# Substitutions in a minibinder against a 2'-5' RNA ligase

We began with a 63-residue minibinder that met its target through an opening loop, two helices and the loop between them. The target was a 2'-5' RNA ligase from Cytophagales, possibly just one domain of it.

Target sequence: MSTEKPLYFVAIVPPEPIYAQVVSFKEDMARRFGSKAALKSPPHITLHMPFRYREDREDRLCEVLQQAMIGFEPFEIIHDGFSAFAPRVIYVDVEDSEPLQAFRESVVKTMRHGLKLLNADYKDRPFHPHMTIAFRDLRKAAFYEAWAQYQTKPYAASWQVDQVSLLKHTGKEWCTYRHFR

Starting binder: MDDPDFSDENWTLDDIVADMRAIYFIMFSDSGLTYEEQLELIARYRRARRAAAALTGESPAAF

The two are predicted to dock like this:
């Protein structure tokens, strides 16, 4: 019947108060530095890049993601200030860790095998965890203005990852659609 | 080599290469892209490659 193939991606989403704090950084980027693209998604750390999947098969997608949580053990995310990819990207720093790397690898492998995804773009690519607050619509001059302030801006936070989230694109923005424990 | 993306700012070769790497990072590390947005970034990446090639006299494939 339906041949619609919406866009999805898989991420971990911080709890409050971190969620609201990161939204405030995205809002600051839009107001003062003209970069609003990051407001089209909730705060997140991406585990699996966007993919299209048949909407009439979402039950299978959800089953595979639940399978990725078998044996899952909670782990910590640590933020310490901000980082950048000059001259276009500013993000909340995420301390890399063995549990985070292993979890991302497990999610990607489980999805690839269970869903037979054919997108080779994320095959064997290094995982660089980050939480973006400004990116594709940040102009070079605005980048340096923003980074001069954010480079030394303090932000210290930590949280426990206890679920993974499936995000779905509505045609206008990304929304948290389902979560798996 | 007067590409609209780079003509109105003082873009050095180093700036162009850094922007290519940042765009690559966005495309393959950040999940906030629709198909249309990804196509726009691919086009920008290719323009940056041509600008870098023009500045150095190298083939775009070198970048």
């Amino acid at each position: 019947m339906s041949t619609e193939k919406p866009l999805y991606f898989v991420a971990i989403v911080p709890p409050e108060p971190i969620y609201a704090q990161v939204v405030s950084f995205k809002e600051d980027m839009a107001r003062r530095f003209g970069s609003k693209a990051a407001l089209k998604s909730p705060p997140h750390i991406t585990l699996h890049m966007p993919f299209r999947y048949r909407e009439d098969r979402e039950d299978r997608l959800c089953e595979v993601l639940q399978q990725a949580m078998i044996g899952f053990e909670p782990f910590e995310i640590i933020h310490d200030g901000f980082s950048a990819f000059a001259p276009r990207v500013i993000y909340v720093d995420v301390e890399d860790s063995e549990p985070l790397q292993a979890f991302r690898e497990s999610v990607v492998k489980t999805m690839r095998h269970g869903l037979k995804l054919l997108n080779a773009d994320y095959k064997d690519r290094p995982f660089h965890p980050h939480m973006t607050i400004a990116f594709r619509d940040l102009r070079k001059a605005a980048f340096y203005e923003a980074w001069a302030q954010y480079q030394t801006k303090p932000y210290a936070a930590s949280w426990q990852v206890d679920q993974v989230s499936l995000l779905k694109h509505t045609g206008k923005e990304w929304c948290t659609y389902r979560h798996f424990r | 080599m007067d590409d609209p993306d780079f003509s109105d700012e003082n873009w050095t070769l180093d700036d162009i290469v850094a922007d290519m790497r940042a765009i690559y990072f966005i495309m393959f590390s950040d999940s906030g892209l629709t198909y249309e947005e990804q196509l726009e970034l691919i086009a920008r990446y290719r323009r940056a490659r041509r600008a870098a090639a023009a500045l150095t006299g190298e083939s775009p494939a070198a970048f």

At one end of the interface, binder residues E9, N10, W11 and D15 gathered around target K140. Along the first helix, D19 formed a salt bridge with target R88, while F25 and I26 lay against a largely hydrophobic patch. The connecting loop reached target T46 and T132, and the second helix paired E37 with target R136.

Every structure and outcome here reflects how a predictive model saw the interface, and none was measured in a lab.

## F25I

Our first mutant put isoleucine in place of binder F25, whose ring rested against target F85, V89 and H130. Computed binding went down. The mutant could not be placed reliably, so we can only infer that a shorter, branched side chain covered the patch less well.

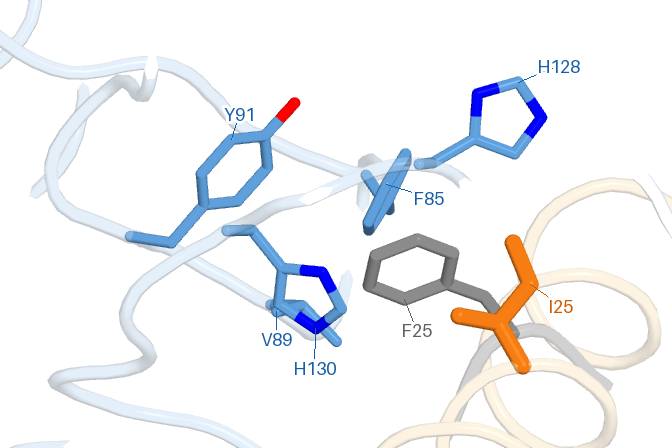
F25I near target F85, V89 and H130, with the old side chain in gray, the new one in orange and target residues in blue. Dashes in these pictures mark polar contacts in a single prediction; the discussion ignores those that don't recur across predictions.

## L55A

Binder L55, in the second helix, had no consistent contact with the target. With alanine there, predicted affinity was far lower, and no dependable bound arrangement emerged. Interface contacts did not explain this, though the leucine may have supported the binder's own fold.

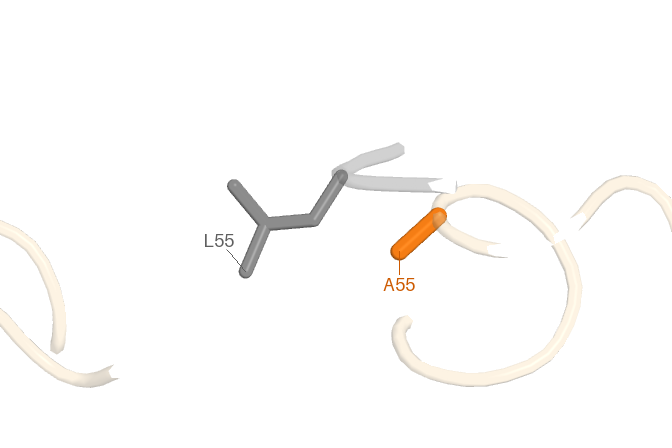
L55A, with no target residue near enough to be drawn.

## S31M

In the connecting loop, binder S31 touched target F9, T46 and P50 and hydrogen-bonded to H44 and T46. Methionine was predicted to diminish binding, and it left the binder's placement uncertain. Its long side chain probably needed more room than the site offered.

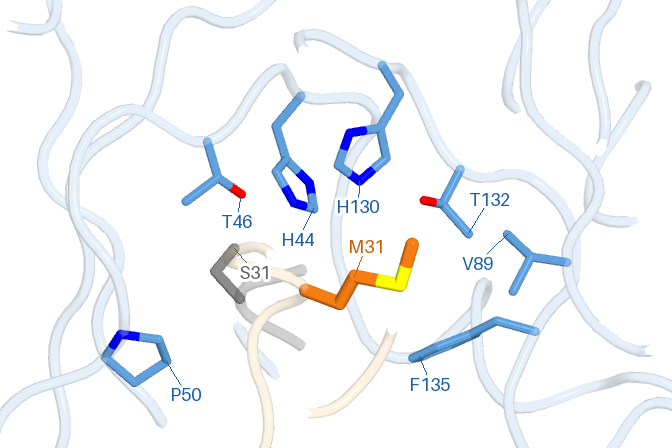
S31M among target H44, T46, P50 and H130.

## F25Y

Tyrosine added a hydroxyl to binder F25, the ring lying against target F85, V89 and H130. The substitution was computed to be unfavorable. There was no trustworthy complex to inspect, but a polar tip may have been hard to accommodate in that patch.

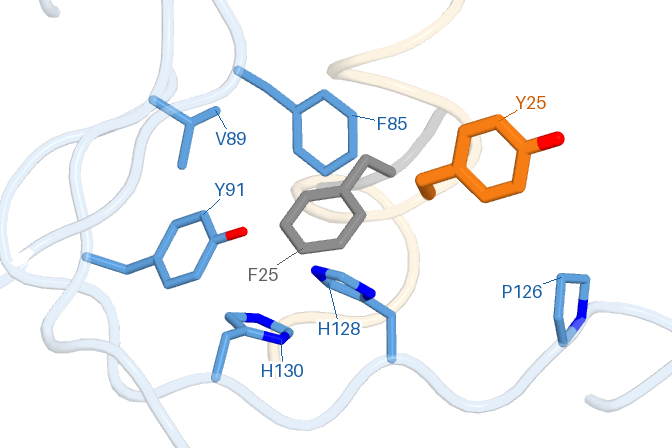
F25Y beside target F85, V89, H128 and H130.

## F25L

Next, leucine replaced the same binder ring against target F85, V89 and H130. Predicted affinity was lower, and the binding arrangement was unresolved. Since leucine is also nonpolar, the result suggested that the ring's size and flat shape mattered too.

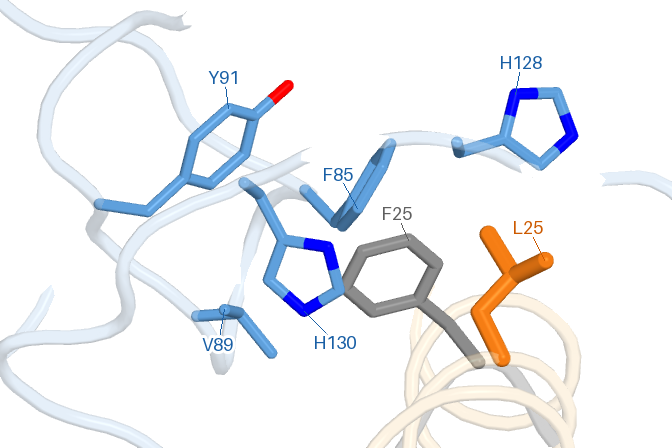
F25L facing target F85, V89 and H130.

## L41I

Binder L41 leaned on target R136 from the second helix. When it became isoleucine, computed binding fell, and the new contacts could not be read with confidence. Isoleucine branches closer to the backbone, which may have suited the helix or the local packing less well.

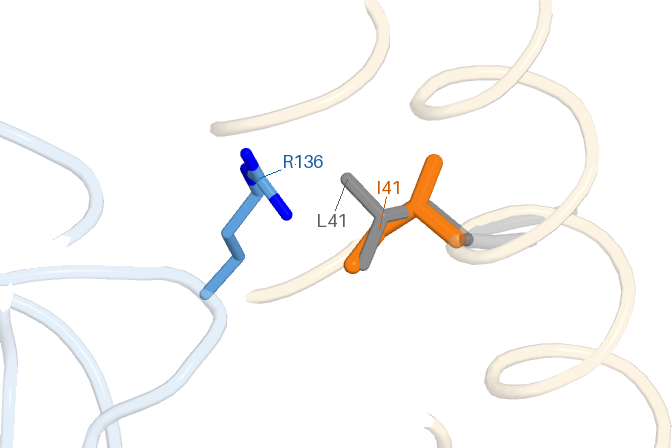
L41I next to target R136.

## Y35D

With the starting design still the running best, aspartate replaced binder Y35, a second-helix residue that only grazed target L7 and R52. Computed binding went up. D35 formed a salt bridge with target R52, so a marginal contact had apparently been traded for a useful charge pair. This mutant became the running best, and we carried Y35D forward.

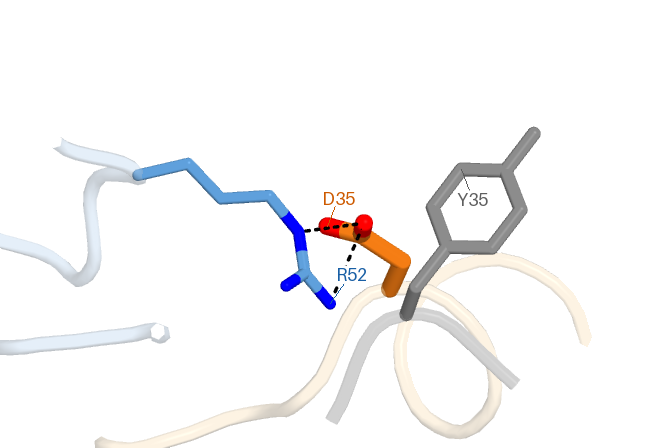
Y35D alongside target R52.

## F25Y on the Y35D background

In this new background, binder F25 still touched target F85, V89 and H130, and tyrosine was tried again. It was predicted to diminish binding. Y25 contacted target F85 and H128 but no longer V89 or H130. Binder I26 also lost its contact with target R136, and binder R44 its packing against target R88. The hydroxyl may have displaced the ring and shifted its neighbors.

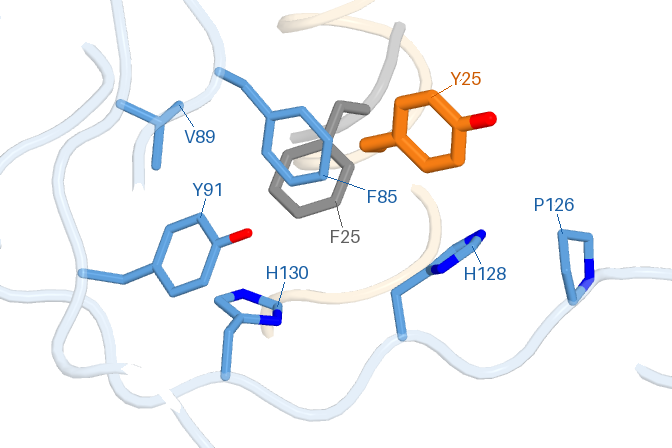
F25Y with target F85, V89, H128 and H130 around it.

## I26E

Glutamate brought a charge to binder position 26, where isoleucine had nestled among target R88, V89, F135 and R136. Predicted affinity stayed about the same, and the substitution was not kept.

E26 still touched target R88, V89 and F135, and it added a salt bridge to R88 and a hydrogen bond to the R136 backbone. Binder D19, A22 and I23 also settled against target R88, but binder E9, D15 and R44 lost packing, the first two with target K140 and the last with R88. The gains were plausibly offset by those losses and by the cost of partly burying a charge.

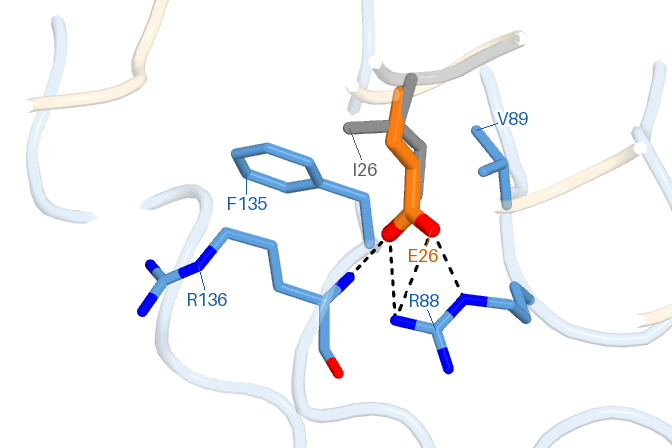
I26E amid target R88, V89, F135 and R136.

## D5V

Valine replaced binder D5, an opening-loop residue with no lasting target contact. This was computed to be unfavorable. V5 found no regular partner either, while binder R44 exchanged its packing against target R88 for a hydrogen bond to the backbone of target R136. These contacts offered no clear explanation.

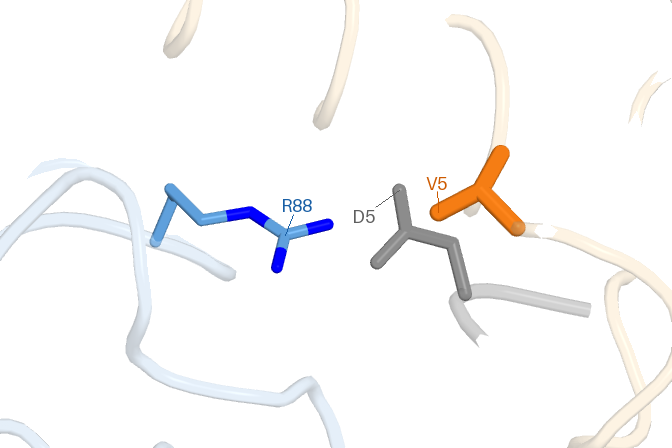
D5V, shown with target R88.

## R44D

Binder R44, in the second helix, lay against target R88, putting like charges close together. Reversing its charge with aspartate left computed binding essentially unchanged, so R44 stayed. D44 did form a salt bridge with target R88, and binder I23 gained contact there too. Perhaps that arginine, paired with binder D19 from the start, had little to gain from another acid.

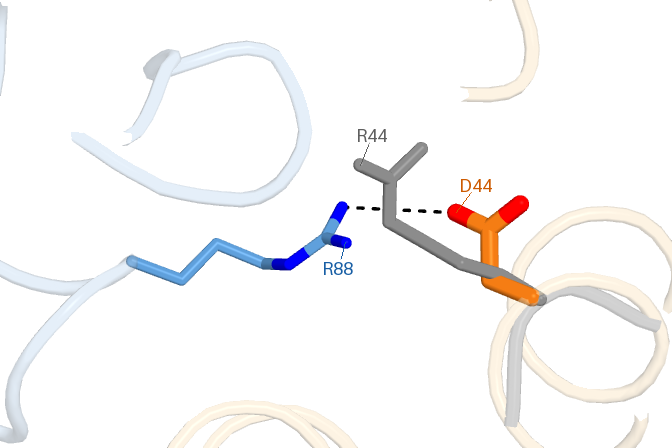
R44D opposite target R88.

## S31L

In the running best, binder S31 only brushed target T46 and P50. With leucine in its place, computed binding dropped sharply. L31 lay against target H130 and F135 instead, binder D30 gained packing with target M49, and binder E9 lost contact with target K140. As with methionine, bulk was the likely problem, and here it may have pushed the loop out of position.

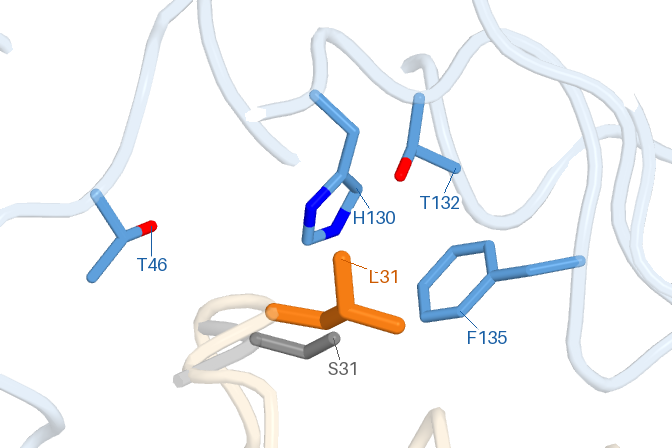
S31L near target T46, H130, T132 and F135.

## F25I on the Y35D background

Isoleucine again replaced binder F25 at its contact with target F85, V89 and H130. Predicted affinity was lower than for the running best. I25 reached only target F85, while binder I26 and R44 lost their packing against target R136 and R88, respectively. This supported the idea that a smaller side chain could not span the patch.

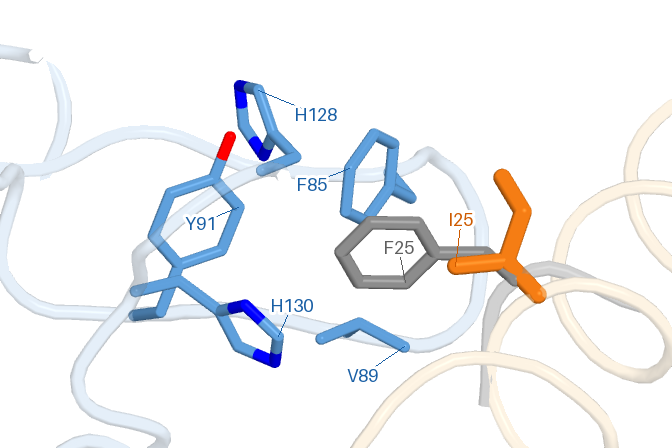
F25I beside target F85, V89, H128 and H130.

## D30L

Binder D30, in the connecting loop, made only glancing contact with target M49 in the running best. Changing it to leucine was predicted to diminish binding. L30 rested against target T46, and that new contact did not account for the decline. Aspartate may simply have suited the loop's shape better.

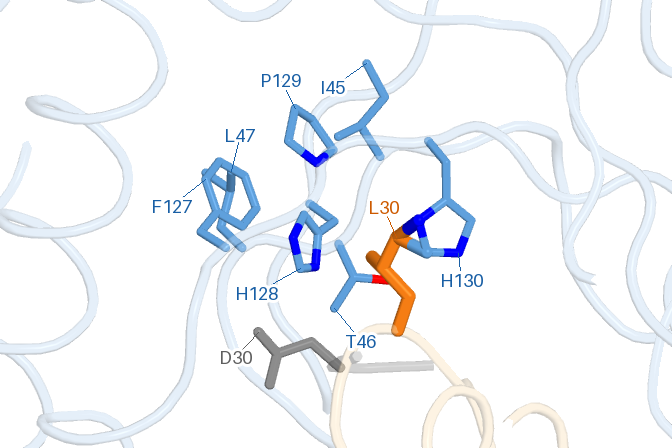
D30L among target I45, T46, L47 and H130.

## R44K

Lysine kept the positive charge of binder R44, which touched target R88. Predicted affinity hardly moved, and the running best stood. K44 still placed a like charge near target R88. Together with R44D, this suggested that charge at this position mattered little.

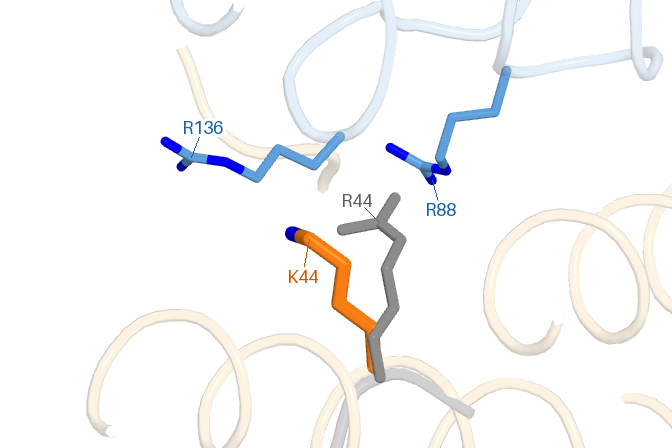
R44K near target R88 and R136.

## S31G

Glycine removed the side chain of binder S31, which had been in light contact with target T46 and P50. The substitution was predicted to boost binding greatly, and this mutant became the running best.

The G31 backbone hydrogen-bonded to target T46, although binder F25 lost contact with target V89. Glycine takes little space and allows unusual backbone angles, so it probably let the loop settle against the target. That reading also fitted the declines with methionine and leucine.

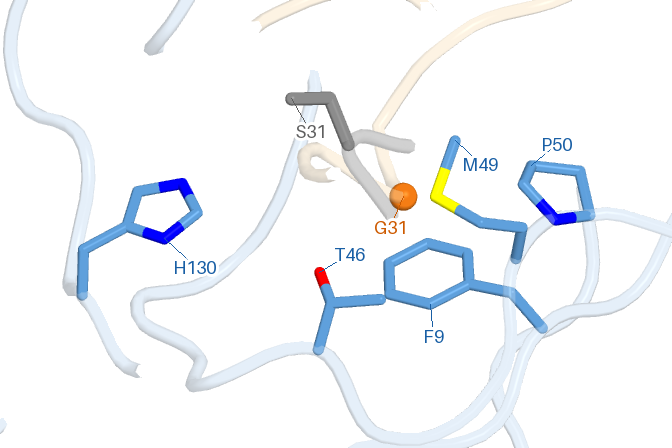
S31G with target F9, T46, M49, P50 and H130.

## Y35D+S31G

The best design overall carried Y35D+S31G. Its predicted affinity was far higher than that of the starting design, and its interface was modelled with confidence.

Final binder: MDDPDFSDENWTLDDIVADMRAIYFIMFSDGGLTDEEQLELIARYRRARRAAAALTGESPAAF

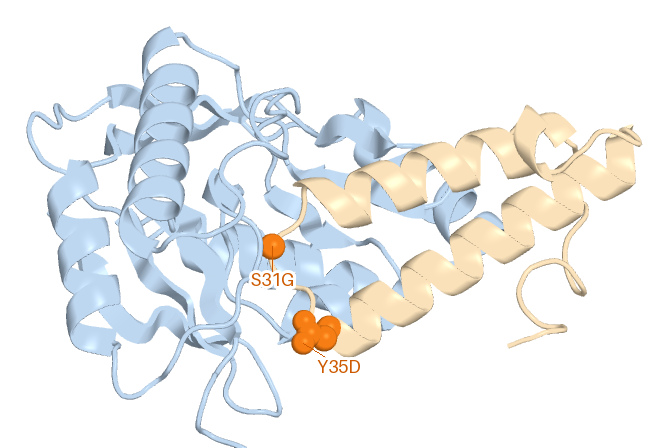
The final complex, with the target in pale blue, the binder in pale orange and the Y35D+S31G positions as orange spheres.

What, then, did this target want from a binder? The predictions favored glycine at binder position 31, with its backbone against target T46, and aspartate at 35, facing target R52. At 25 they favored phenylalanine, beside target F85 and H130, over isoleucine, leucine or tyrosine. They also preferred aspartate to leucine at 30, where the final design hydrogen-bonded to target T132.

Much of the remaining interface paired binder acids with target bases: D15 with K140, D19 with R88 and E37 with R136. Binder W11 also lay against target P87 and K140. These positions were never varied, so their importance was inferred from contacts alone. Binder position 26 accepted isoleucine or glutamate, and 44 accepted either charge, so extra salt bridges to target R88 brought no clear predicted gain.

The predictions argued against bulk at binder position 31 and against isoleucine at 41. They also disfavored D5V and especially L55A, a reminder that a residue with no regular target contact may still be worth keeping.